Scientist: The target is a Streptomyces acyl carrier protein: MNQLTYTDLKALILACRSDLEELFESGDLSDTTFDEIDFDSLSRTELAEKINDSSGKEIPDDIVFEAATPRVLLEKVNAYLTGT

The starting antibody Fv, numbered sequentially along each chain, is: VH: DVQLQESGPSLVKPSQTLSLTCSVTGDSITVGYWSWIRKFPGNRLEYMGYVFFPDDINYNPSLKSRISITRDTSKNQYYLDLNSVTTEDTATYYCANSFRGYWGQGTLVTVSA VL: DIVLTQSPATLSVTPGNSVSLSCRASQSLSYAFHWYQQKSHESPRLLIKYVFILASGIPSRFSGSGSGTDFTLSINSVETEDFGMYFCQQSGDESPTFGGGTKLEIK

Colleague: All structures and outcomes here are computed predictions, untested by experiment.

Scientist: What does VH G32Y do in CDR-H1?

Colleague: The predicted effect is strongly negative. Gly32 only grazes target Asp62 and Ile63, and the variant has no reliable pose. There may be too little room for a ring, or the loop may need glycine's flexibility.

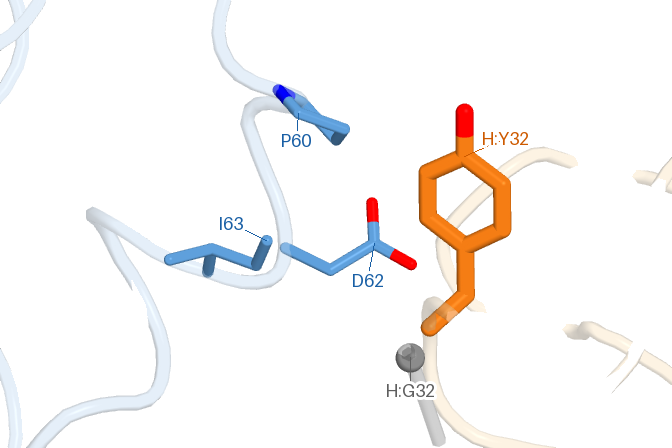
VH G32Y near target Pro60, Asp62 and Ile63, with the old residue gray, the new orange and the target's blue. In every panel, a dashed line is a polar contact in that particular model; the text goes by what most predictions agree on, which may be fewer bonds.

Scientist: And VL Y50V, in CDR-L2?

Colleague: It is predicted to be very harmful. Tyr50 lies against target Phe65 and Glu66, hydrogen-bonds to Glu66, and makes a backbone hydrogen bond with target Ser41. The variant's placement is uncertain, but valine has neither the ring nor the hydroxyl.

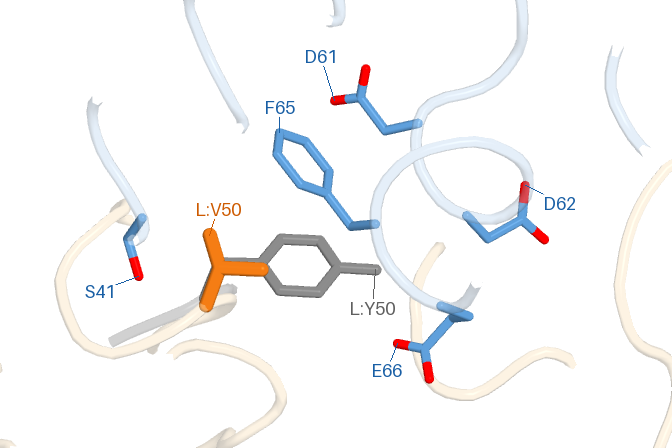
VL Y50V with target Ser41, Asp61, Asp62, Phe65 and Glu66.

Scientist: What about VL Y50H?

Colleague: Again the predicted effect is strongly negative, with no dependable pose. Histidine is aromatic and can hydrogen-bond, but perhaps cannot match tyrosine's reach toward target Glu66.

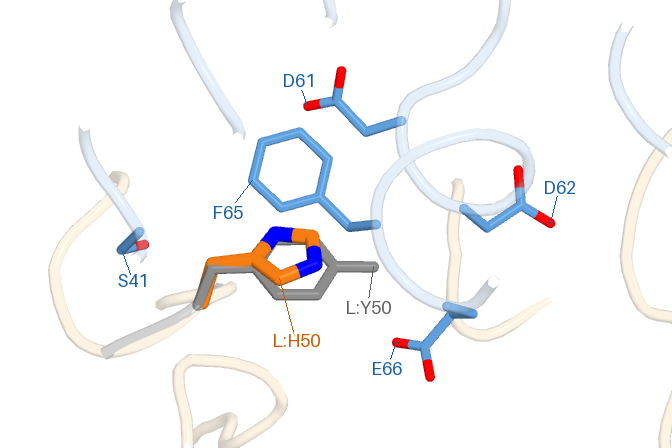
VL Y50H overlaid on the earlier pose, near target Phe65 and Glu66.

Scientist: How does VH G32R fare?

Colleague: It is predicted to do great harm and cannot be placed confidently. Arginine could complement target Asp62, so this second setback suggests that space or loop shape outweighs charge here.

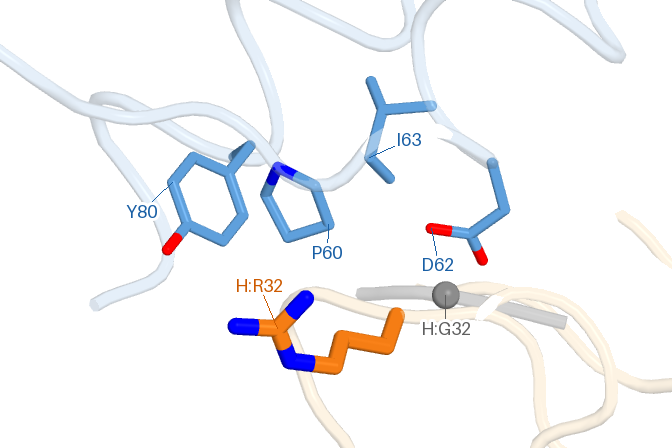
VH G32R overlaid on the earlier pose, with target Pro60, Asp62, Ile63 and Tyr80.

Scientist: Next door, what about VH Y33F?

Colleague: The predicted effect is negative. Tyr33 rests against target Asp62, Glu66 and Lys76, hydrogen-bonding to the lysine. Losing the hydroxyl probably costs that bond, though the new pose is too uncertain to confirm it.

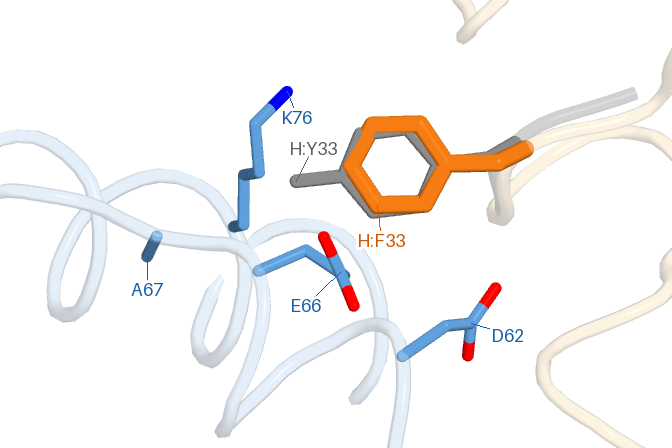
VH Y33F with target Asp62, Glu66, Ala67 and Lys76.

Scientist: What happens with VL Y50R?

Colleague: It is predicted to be harmful, though less so than valine or histidine. No trustworthy pose emerges. Attraction to target Glu66 might partly offset losing the ring against Phe65.

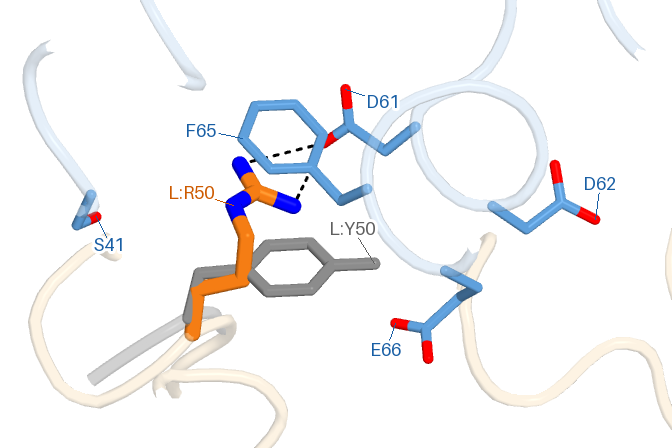
VL Y50R with target Ser41, Asp61, Asp62, Phe65 and Glu66.

Scientist: And VH G32R + VH Y50F + VL F52L?

Colleague: Together they are predicted to be very harmful. Beforehand, VH Tyr50 in CDR-H2 brushes target Lys76 and VL Phe52 in CDR-L2 contacts target Ser41; afterwards the pose is unreliable. G32R is very damaging alone, so the other two mutations cannot be judged.

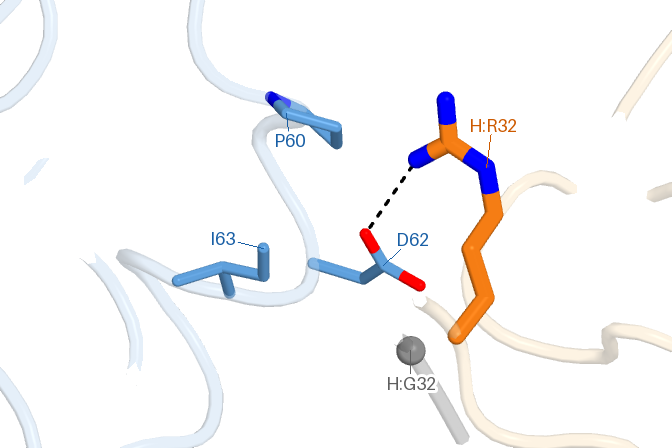
VH G32R in the combined variant, with target Pro60, Asp62 and Ile63.

Scientist: What does VH D56Q do in CDR-H2?

Colleague: Its predicted effect is negative. Asp56 forms a salt bridge with target Lys76. The variant's contacts are unresolved, but neutral glutamine cannot supply that charge pairing, which likely explains the loss.

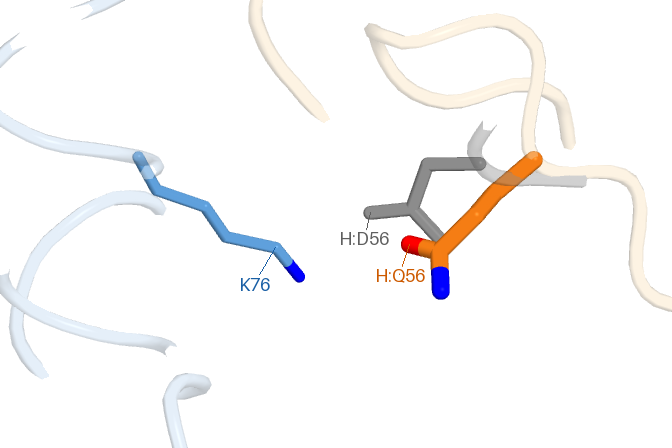
VH D56Q with target Lys76.

Scientist: How about VH R100K, in CDR-H3?

Colleague: That is predicted to be very harmful. Arg100 sits against target Pro60 and Asp62 and forms a salt bridge with the aspartate. Lysine keeps the charge yet yields no reliable pose, suggesting that arginine's reach and flat, hydrogen-bonding tip matter.

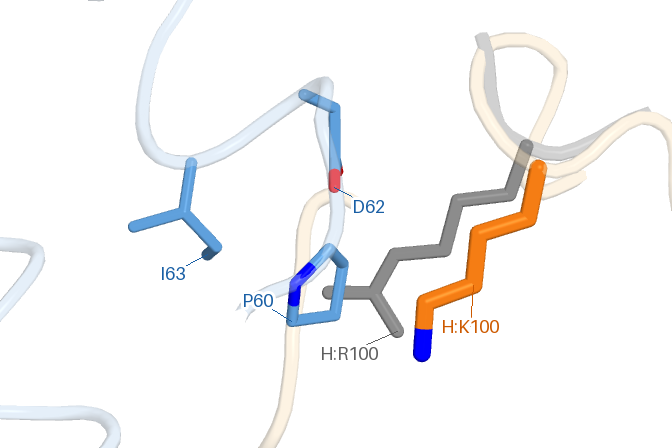
VH R100K overlaid on the earlier pose, with target Pro60, Asp62 and Ile63.

Scientist: And VL I53K, in CDR-L2?

Colleague: The predicted effect is positive, making this the best design so far. Ile53 offers a hydrophobic contact with target Phe65, whereas lysine forms a salt bridge with target Asp61. That aspartate already pairs with VL Lys49, so this acidic patch seems to welcome another positive charge.

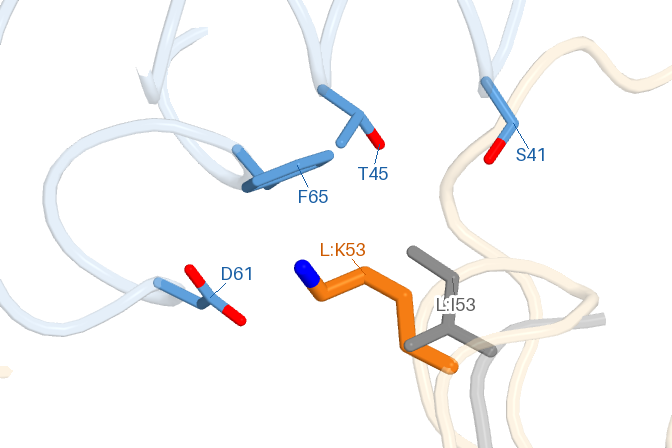
VL I53K with target Ser41, Thr45, Asp61 and Phe65.

Scientist: With that carried forward, what does VH R100Q do?

Colleague: It is predicted to be harmful. Glutamine still touches target Asp62, but a hydrogen bond replaces the salt bridge and the Pro60 contact goes. VL His34 also loses its hydrogen bond to target Glu66. Taken with the lysine result, this suggests that both charge and shape count.

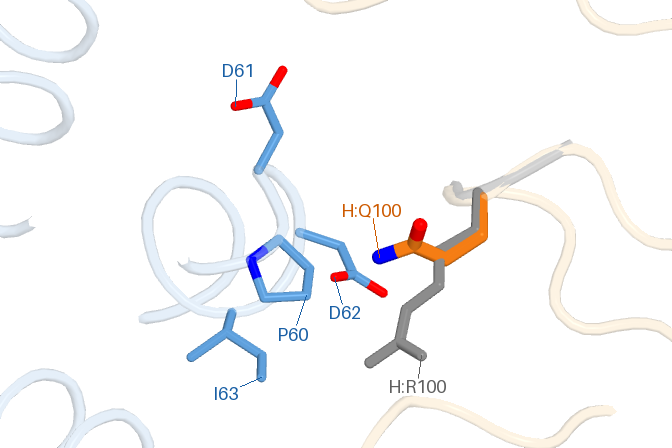
VH R100Q with target Pro60, Asp61, Asp62 and Ile63.

Scientist: What about VL A32K, in CDR-L1?

Colleague: Here the predicted effect is negative. Ala32 has no consistent target contact, while lysine leans on target Glu66 and hydrogen-bonds to its backbone. However, hydrogen bonds from VL Ser30 to target Asp35 and VL His34 to target Glu66 disappear, perhaps outweighing the gain.

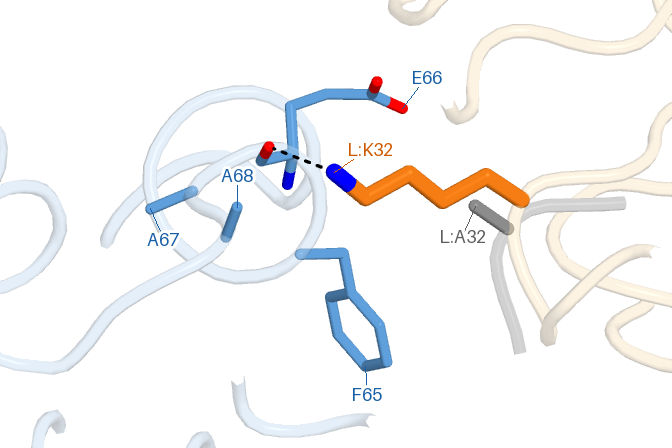
VL A32K with target Phe65, Glu66, Ala67 and Ala68.

Scientist: And VH F53T + VL A32K + VL P96W?

Colleague: The combination is predicted to be helpful, and all three join the best design so far. None of the replaced residues touches the target steadily. Now VH Thr53 in CDR-H2 skims target Ala79 and Thr84, VL Trp96 in CDR-L3 grazes target Glu66, and VL Lys32 repeats its Glu66 contacts.

Packing against target Asp62 passes from VH Arg100 to VL Tyr50, VL Tyr31 leaves target Ser41, and the VL His34 bond is lost again. The VL Ser30 bond is not lost this time, but the contacts don't clearly explain the gain, and no single mutation can take the credit.

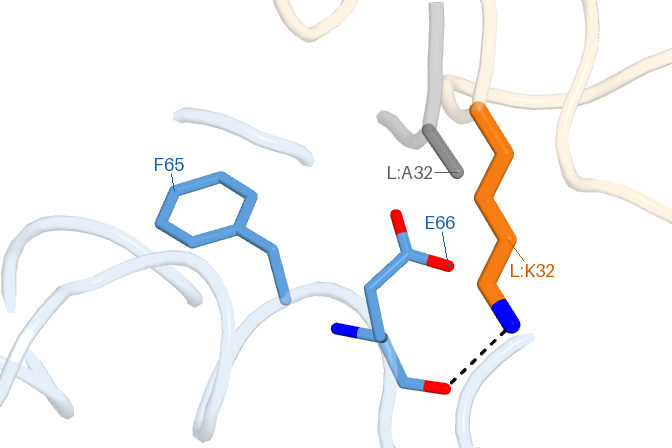
VL A32K in the combined variant, with target Phe65 and Glu66.

Scientist: From there, how does VL Y50L fare?

Colleague: The predicted effect is strongly negative. Tyr50 now contacts target Asp62, Phe65 and Glu66, hydrogen-bonding to the last. Leucine keeps only Phe65, and VL Lys53 loses a contact with that ring. Hydrophobic bulk alone appears insufficient.

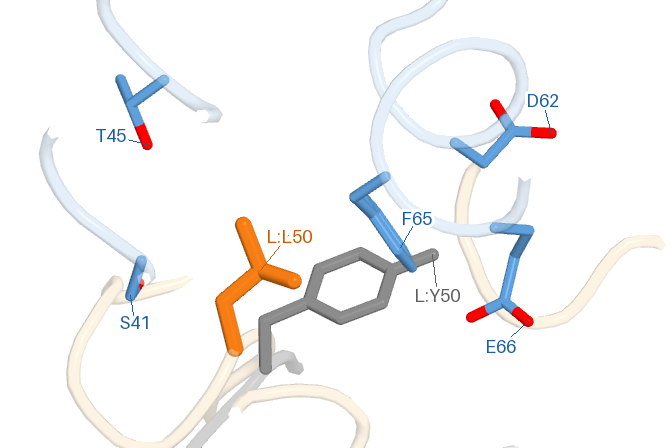
VL Y50L with target Ser41, Thr45, Asp62, Phe65 and Glu66.

Scientist: What does VL Y31R do in CDR-L1?

Colleague: It is predicted to be harmful. Tyr31 lies against target Arg44 and Phe65, hydrogen-bonding to Arg44 and the Phe65 backbone. Arginine touches only target Ser41, possibly because Arg44 repels it. Contacts of VL Phe52 with target Ser41 and VL Lys53 with target Phe65 also go.

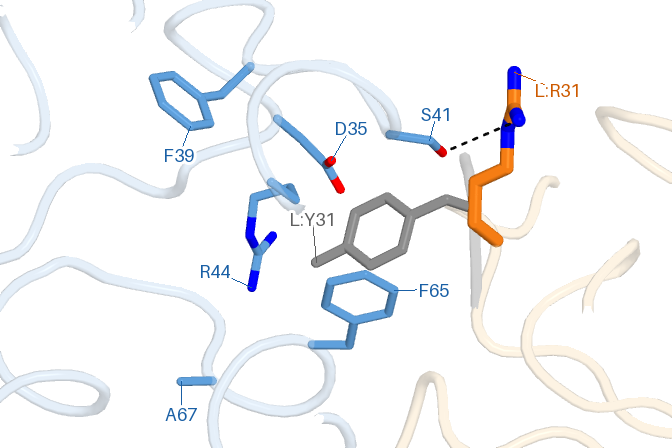
VL Y31R near target Ser41, Arg44 and Phe65.

Scientist: And VL Y31F?

Colleague: This mutation is predicted to be helpful and is kept. Phenylalanine gives up both hydrogen bonds but packs more widely, against target Asp40, Ser41, Arg44 and Phe65. The same VL Phe52 and Lys53 contacts vanish, and VL Lys32 comes near the like-charged target Arg44. The ring's fit apparently outweighs those costs.

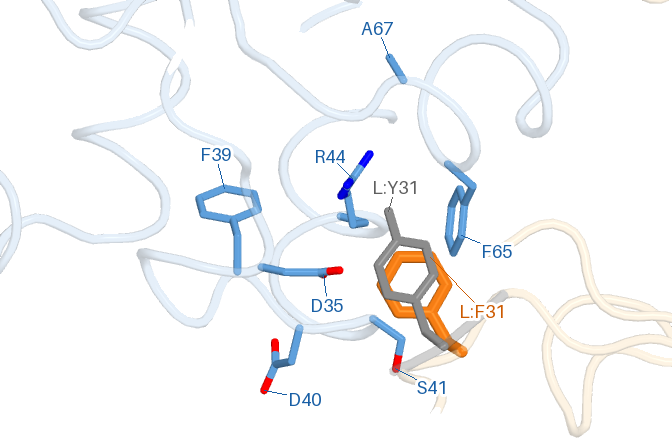
VL Y31F near target Asp40, Ser41, Arg44 and Phe65.

Scientist: Which design is best overall?

Colleague: The one carrying VH F53T + VL Y31F + VL A32K + VL I53K + VL P96W. It is predicted to be far better than the start, with a confidently modelled interface: VH: DVQLQESGPSLVKPSQTLSLTCSVTGDSITVGYWSWIRKFPGNRLEYMGYVFTPDDINYNPSLKSRISITRDTSKNQYYLDLNSVTTEDTATYYCANSFRGYWGQGTLVTVSA VL: DIVLTQSPATLSVTPGNSVSLSCRASQSLSFKFHWYQQKSHESPRLLIKYVFKLASGIPSRFSGSGSGTDFTLSINSVETEDFGMYFCQQSGDESWTFGGGTKLEIK

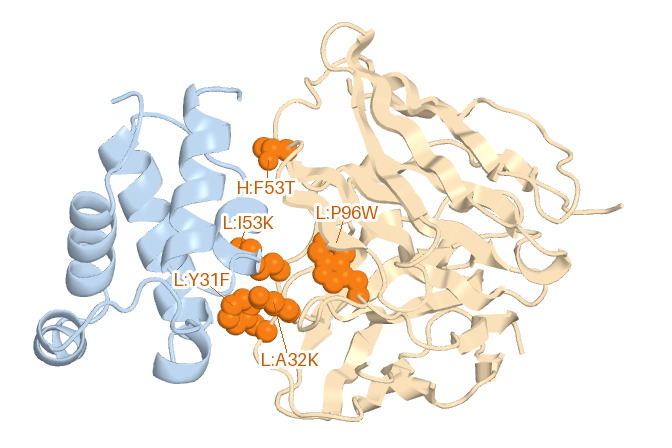
The final complex, with the target pale blue, the binder pale orange and the changed side chains as orange spheres.

Scientist: So what does this target want from a binder?

Colleague: The predictions favor positive charges and aromatic rings around its acidic helix. Target Asp61 pairs with VL Lys49 and Lys53, and target Asp62 with VH Arg100. VH Tyr33, VH Phe99 and VL Tyr50 cover target Asp62 and Glu66, with the latter hydrogen-bonded to VL Tyr50, Ser91 and Lys32. That last lysine is favored only in the company of VH Thr53 and VL Trp96.

Target Lys76 calls for an acid at VH 56 and takes hydrogen bonds from VH Tyr33 and Tyr50, while target Arg44 and Phe65 suit a plain aromatic ring at VL 31. The predictions argue against bulk at VH 32, arginine at VL 31, removing the VH Tyr33 hydroxyl or the VH Asp56 charge, and replacing VL Tyr50 or VH Arg100, even with similar residues.